# Substitutions in a minibinder against a Pedobacter response regulator receiver domain

The target is a response regulator receiver domain-containing protein from Pedobacter.

Target sequence: MKKVYLIDDDEVFVFLTKRIIEKSNANVSIQVFTNGQDAIDHLMDIALDKDALPDVILLDLNMPVMDGWEFLEAYQYIEFANKRPDLYIVTSSISPHEIERAKHLKIVNEFIVKPLAKEKFIEIISNL

Starting binder sequence: MKEAVLIVSDDGPRLTRRALEEFARKVKSGEYDVVVYFEEMRDWKRIREVLRRVLELLGSDEEARERFLEATYEGFERYARQ

Predicted structure:
């Protein structure tokens, strides 16, 4: 079973993404974090447990408490026992500055502008 | 069967507050098939604002929210197939 973390406080997007996952592949689980701090705390707790790590992180940039950029800053220093989760930024931003910034981060696989199409999600999972 | 229809576009506010309130009342009644259509979807922020406003009008009515969100998902699927 593939494990997906969705880090996003957007109730509409969370619902739509859950439906996409349900309709695309029954062999995928999802865990939702509505802010970056809760997600980073959890990942730090499980970093050395290779069986607990997610396969994919879908990260929004605009969140309360700890935004996506602050999350990435903390996330980059986490030492994982094994392969680091694949991380995709999935956000409403079309800022050229943010897109360019993301391109230079090795820990970011891709910058995706919302909404997330079912076909794109299937592509992400197929690369695992 | 009666339909409660919402048409959403990202090219600015096209729906009045009154229109959204009327749609929400129909959804909450449970007497309508809920249908959502998307005309343009280039700016998620604009789309999300309309959808979030409807959710606010539905309040804590979980069944109404579920009906609306499921119709929204179906609307996205229809749009993606074009």
């Amino acid at each position: 079973m593939k494990k997906v973390y969705l880090i996003d406080d957007d109730e509409v997007f969370v619902f739509l993404t859950k439906r996409i996952i349900e309709k695309s592949n029954a062999n995928v689980s999802i865990q939702v974090f509505t802010n970056g701090q809760d997600a980073i705390d959890h990942l730090m707790d499980i970093a050395l447990d290779k069986d607990a790590l997610p396969d994919v992180i879908l990260l929004d940039l605009n969140m309360p408490v700890m935004d996506g950029w602050e999350f990435l800053e903390a996330y980059q220093y986490i030492e994982f026992a094994n392969k680091r989760p694949d991380l995709y930024i999935v956000t409403s931003s079309i800022s050229p500055h943010e897109i360019e910034r993301a391109k230079h981060l090795k820990i970011v696989n891709e910058f995706i502008v919302k909404p997330l199409a079912k076909e794109k999600f299937i592509e992400i999972i197929s690369n695992l | 069967m009666k339909e409660a229809v919402l048409i959403v576009s990202d090219d600015g506010p096209r729906l009045t507050r009154r229109a959204l309130e009327e749609f929400a009342r129909k959804v909450k009644s449970g007497e309508y098939d809920v249908v959502v259509y998307f005309e343009e979807m280039r700016d998620w922020k604009r789309i999300r604002e309309v959808l979030r406003r409807v959710l606010e009008l539905l309040g804590s009515d979980e069944e109404a929210r579920e009906r609306f969100l499921e119709a929204t998902y179906e609307g996205f699927e229809r749009y993606a197939r074009q």

All structures and binding outcomes here are computed predictions, with no experimental measurements behind them.

## Round 1

With W44->H in helix 2 and R65->Q in helix 3, the binder is expected to be much weaker than the starting design, which remains the template (the best design so far). The variant has no reliably predicted position on the target. Binder W44 originally hydrogen-bonds to target D10 and lies against V12, F13, L16, S92, K114 and P115, while binder R65 forms a salt bridge with target E11. Histidine offers less nonpolar surface and glutamine has no charge, so either could be responsible.

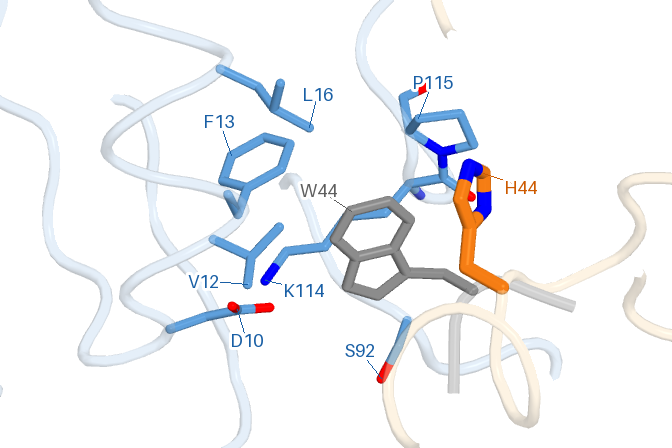
W44->H, laid onto the earlier design's pose near target D10, V12, F13, L16, S92, K114 and P115, with the old side chain gray, the new one orange and target residues blue. In every panel, a dashed line is a polar contact in that particular model; a bond that most other predictions lack is treated as absent in the text.

## Round 2

The helix 3 substitutions E66->D and E77->L are expected to give a much weaker binder, again without a dependable pose, and are dropped. In the template, binder E66 rests against target F15 and pairs with R19, whereas binder E77 only grazes target K118. Aspartate keeps the charge but is one carbon shorter, which may compromise both contacts at position 66. An effect of L77 cannot be excluded.

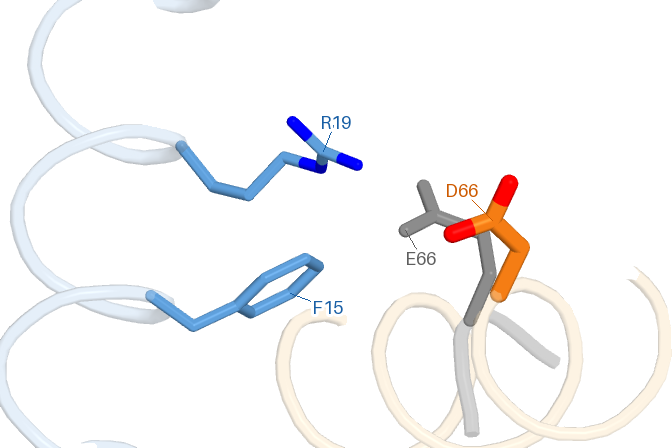
E66->D beside target F15 and R19.

## Round 3

A variant carrying W44->F and K45->H in helix 2 is expected to be a weaker binder and is not kept. Binder F44 still meets target S92 and K114, but loses the hydrogen bond to D10 and the packing against V12, F13, L16 and P115. Binder H45 only brushes target S92, which K45 contacts more fully. Phenylalanine lacks both the breadth and the ring NH of tryptophan, making position 44 the likelier cause.

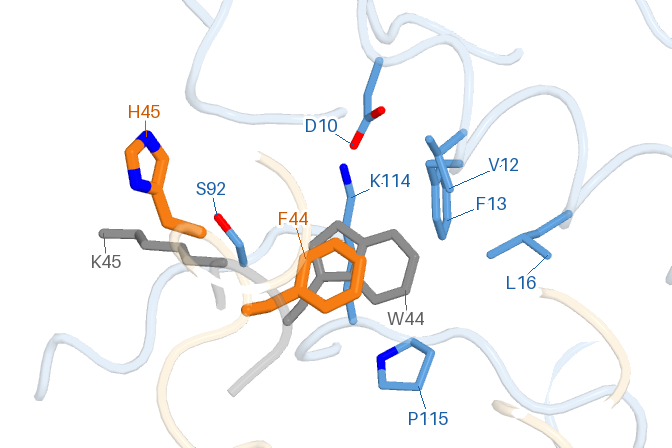
W44->F and K45->H with target D10, V12, F13, L16, S92, K114 and P115.

## Round 4

R48->N and R52->Q, both in helix 2, are expected to make a stronger binder, and this variant becomes the template. Binder R48 lies against target D10 and forms a salt bridge with it, but also sits near the positive target K114. Neutral N48 hydrogen-bonds to D10 instead, plausibly keeping a polar partnership without the repulsion.

Binder Q52 lightly touches target D10, E11 and V12, where R52 has no lasting contact. Elsewhere, binder L69 gains packing against target V12, and binder K45 loosens from target S92. The share owed to each substitution is unresolved.

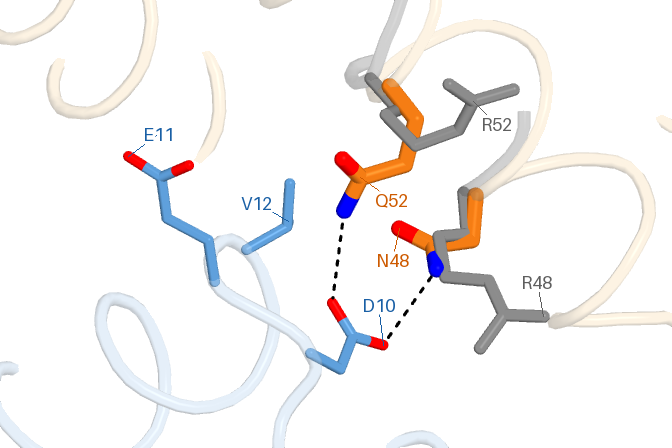
R48->N and R52->Q near target D10, E11 and V12.

## Round 5

Y73->Q in helix 3 is expected to produce a much weaker binder, so the template keeps tyrosine. Binder Y73 lies against target L16, R19 and K23, while Q73 retains L16 and R19 but no longer reaches K23. A broad aromatic ring can cover a leucine and the nonpolar stems of arginine and lysine, and a smaller, polar amide probably does this poorly.

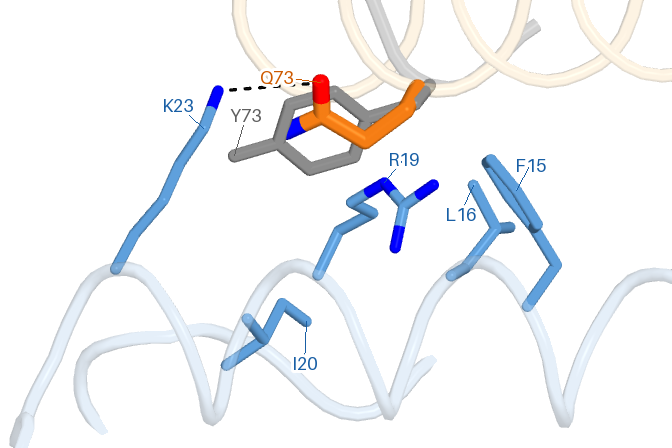
Y73->Q among target F15, L16, R19, I20 and K23.

## Round 6

Combining K45->R in helix 2 with L69->N in helix 3 is expected to yield a much weaker binder, and neither is carried forward. Either side chain at binder position 45 merely skims target S92. Binder L69, however, sits against target V12 and F15, and N69 keeps only F15. Placing a polar amide on this hydrophobic patch is the more plausible source of the loss.

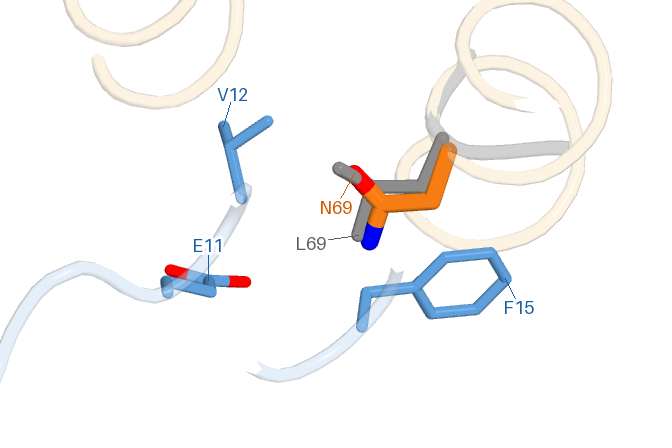
L69->N near target E11, V12 and F15.

## Round 7

With F23->L in helix 1 and E66->L in helix 3, the design is expected to be a stronger binder and replaces the template. Binder position 23 has no persistent target contact before or after. Binder L66 gives up the salt bridge to target R19 but stays against F15, and binder E70 now meets F15 too. Leucine may suit the aromatic ring well enough to offset the lost charge pair, although L23 could also contribute through the binder's fold.

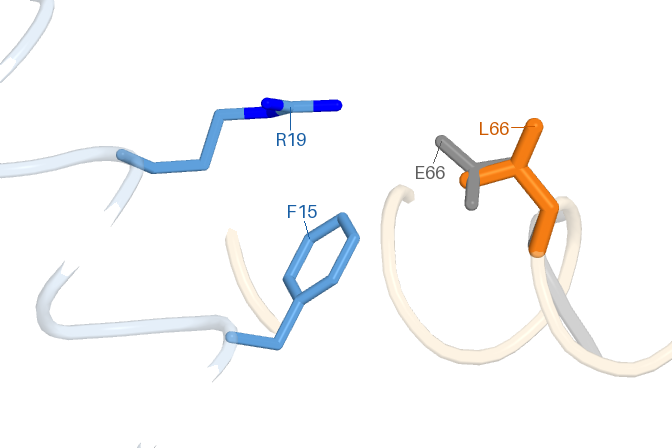
E66->L beside target F15 and R19.

## Round 8

A19->E in helix 1 and M41->L in a loop leave expected binding about the same, and the template stands. Binder position 19 makes no regular target contact with either side chain. Binder M41 rests against target P115, which the shorter, branched L41 only grazes. This contact appears to tolerate some loosening.

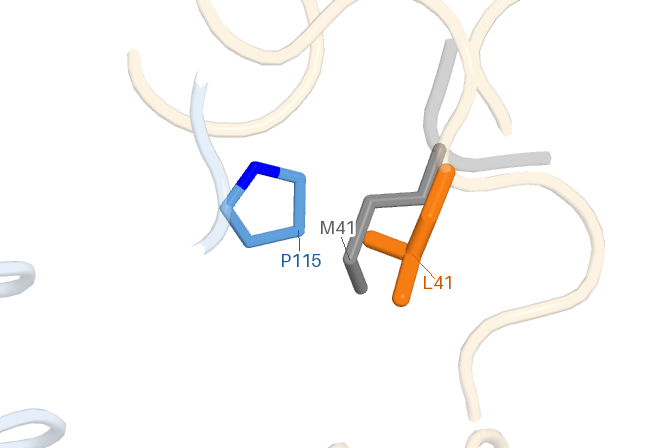
M41->L next to target P115.

## Round 9

L66->K in helix 3 is expected to make a weaker binder and is set aside. Binder L66 lies against target F15, whereas K66 holds no lasting contact with the target. Both leucine and the original glutamate engage F15, so losing that packing is a likely cause. The positive charge of lysine may also be unwelcome near target R19.

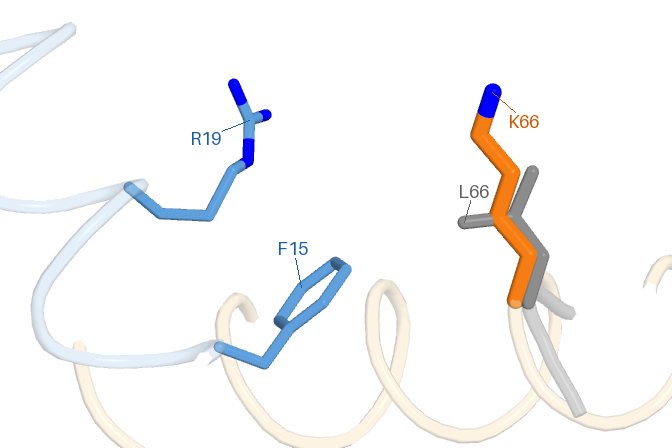
L66->K beside target F15 and R19.

## Round 10

After K28->A in helix 1, expected binding is essentially unchanged, and the template keeps lysine. Neither side chain at binder position 28 engages the target, consistent with this charge mattering little to the interface.

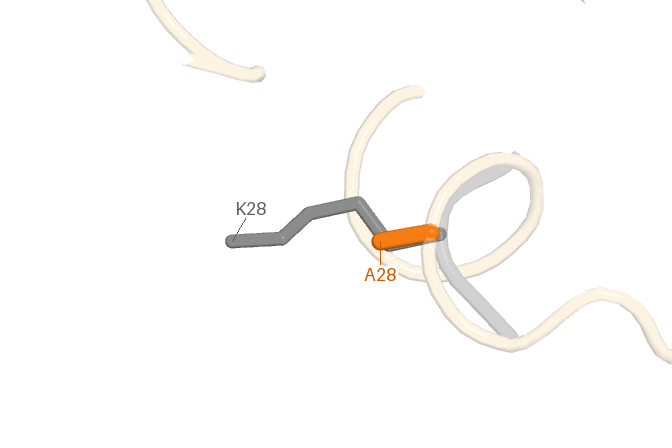
K28->A, with no target residue close enough to be drawn.

## Round 11

The helix 3 pair Y73->I and F76->Y is expected to be a much weaker binder and is discarded. Binder I73 touches target F15, L16 and R19 but, like Q73, misses K23. Binder Y76 keeps the contact of F76 with target P115, adds L16 and I20, and hydrogen-bonds to the backbone of L116. Meanwhile, binder W44 loses target P115.

The added contacts evidently do not compensate. Given round 5, removal of the ring at position 73 is the leading suspect, and hydrophobicity alone may not suffice there.

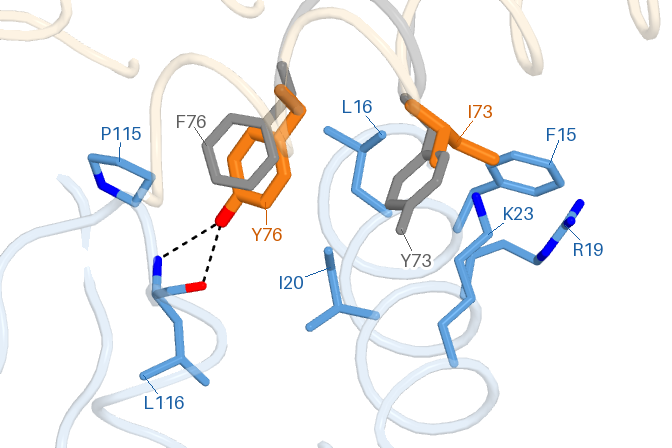
Y73->I and F76->Y with target F15, L16, R19, I20, K23, P115 and L116.

## Round 12

Q52->F in helix 2 together with E70->K in helix 3 is expected to give a much weaker binder, and the template is retained. No trustworthy arrangement of the complex emerges. In the current template, binder Q52 hydrogen-bonds to target D10, and binder E70 touches target F15 and forms a salt bridge with R19. Phenylalanine cannot supply that hydrogen bond, and lysine would put like charges together, so either substitution could be damaging.

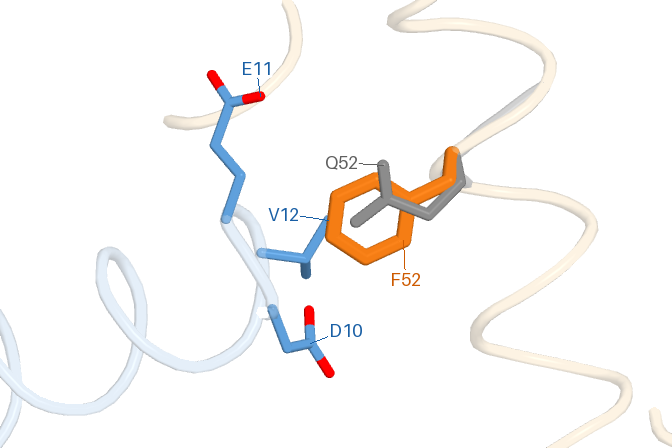
Q52->F, laid onto the earlier design's pose near target D10, E11 and V12.

## Round 13

T72->V in helix 3 is expected to bind about as well as the template and is not adopted. Both side chains at binder position 72 make only glancing contact with target V12 and L16. Valine exchanges a hydroxyl for a methyl at nearly the same size, so it probably comes no closer to these hydrophobic residues.

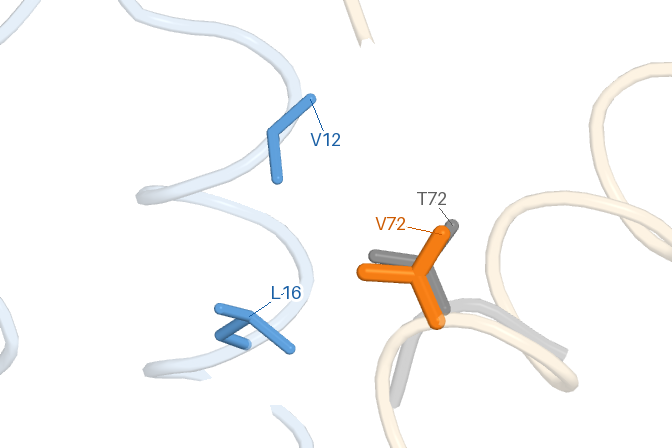
T72->V near target V12 and L16.

## Round 14

V50->P in helix 2 is expected to make a stronger binder, which becomes the template. Binder position 50 has no sustained target contact with either residue, but binder F76 gains packing against target I20. Proline usually bends or disrupts a helix, so a shift in binder shape is conceivable. The contacts at the substituted site do not explain the result.

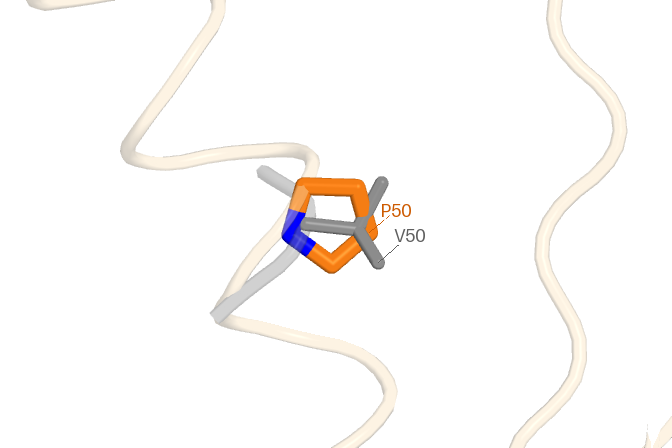
V50->P, with no target residue close enough to be drawn.

## Round 15

Together, M41->L in the loop and T72->V in helix 3 bring no appreciable change in expected binding, and the template stays. As before, binder L41 loosens the contact with target P115, and binder V72, like threonine, just brushes target V12 and L16. Binder F76 also loses target I20, so that contact alone may not account for the gain in round 14.

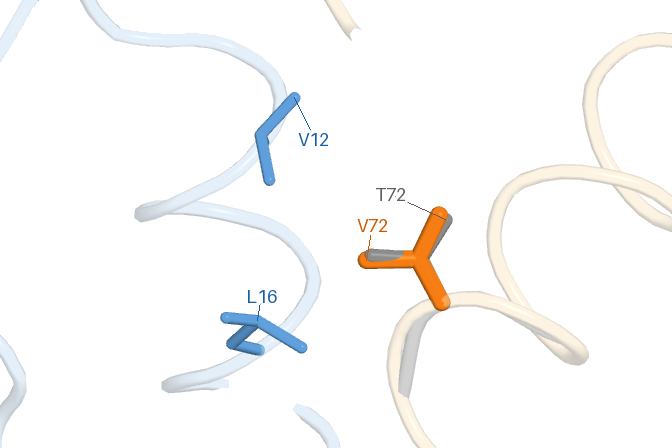
T72->V near target V12 and L16.

## Round 16

A design with V35->R in strand 2 and Y73->F in helix 3 is expected to be a comparable binder and does not displace the template. Binder position 35 has no stable target contact in either form. Binder F73 loses the contact Y73 now makes with target F15, but preserves L16, R19 and K23. Set against the glutamine and isoleucine variants, this suggests that the ring and its reach to K23 matter more than the hydroxyl.

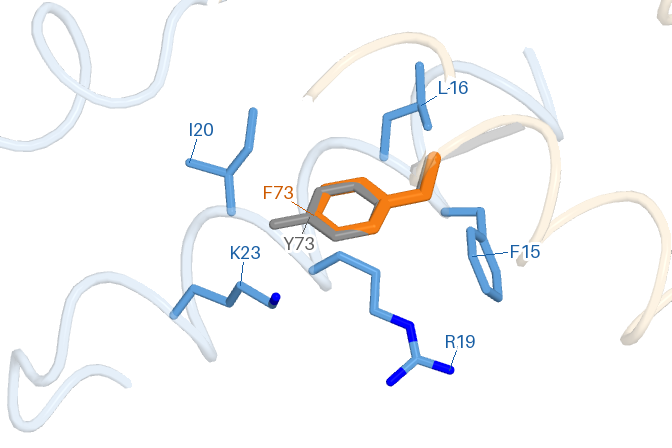
Y73->F among target F15, L16, R19, I20 and K23.

## Round 17

With R18->E in helix 1 and F76->Y in helix 3, expected binding stays roughly level, and neither is retained. Binder position 18 has no consistent target contact with either charge. Binder Y76 keeps target I20 and P115, loses L16 and hydrogen-bonds to the backbone of L116, apparently an even trade. This tolerance further implicates I73 in round 11, although the templates differ.

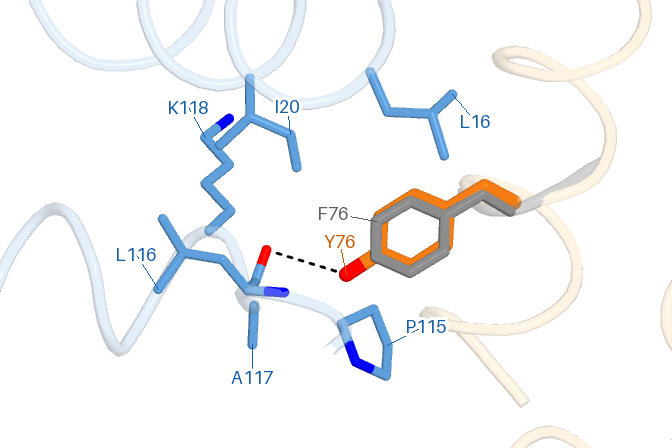
F76->Y with target L16, I20, P115, L116, A117 and K118.

## The best design and what the target favors

The best design is the template from round 14, carrying F23->L, R48->N, V50->P, R52->Q and E66->L. It has a confidently modelled interface and is expected to be a much stronger binder than the starting design.

Final binder sequence: MKEAVLIVSDDGPRLTRRALEELARKVKSGEYDVVVYFEEMRDWKRINEPLQRVLELLGSDEEARLRFLEATYEGFERYARQ

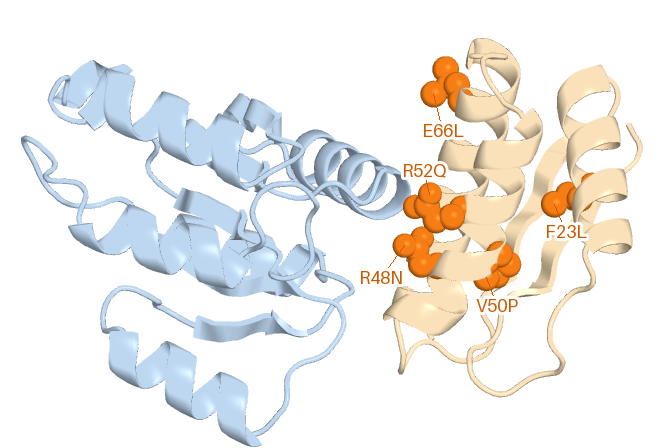
The whole final complex, with the target pale blue, the binder pale orange and side chains that differ from the start shown as orange spheres.

The predictions favor large aromatic residues at binder positions 44 and 73. Tryptophan at 44 spans the target surface from V12 to P115 while hydrogen-bonding to D10, and tyrosine or phenylalanine at 73 covers target L16, R19 and K23. Leucines at binder positions 66 and 69 suit target F15, with L69 and L51 also covering target V12. Binder position 76 accepts phenylalanine or tyrosine against target I20 and P115.

Among the polar contacts, the predictions favor the neutral amides of binder N48 and Q52, tested as a pair, facing target D10. The best design also retains salt bridges from binder R65 to target E11 and from binder E70 to target R19, though neither is tested alone. Binder positions 18, 19, 28, 35, 41 and 72 appear tolerant of the substitutions tried, while P50 shows that a residue without target contacts can still matter.

The predictions argue against a nonaromatic residue at binder position 73 and lysine at 66. With less certainty, because the evidence comes from paired substitutions, they also disfavor smaller rings at 44, aspartate at 66, a polar residue at 69, and positive charge close to target R19 or K114.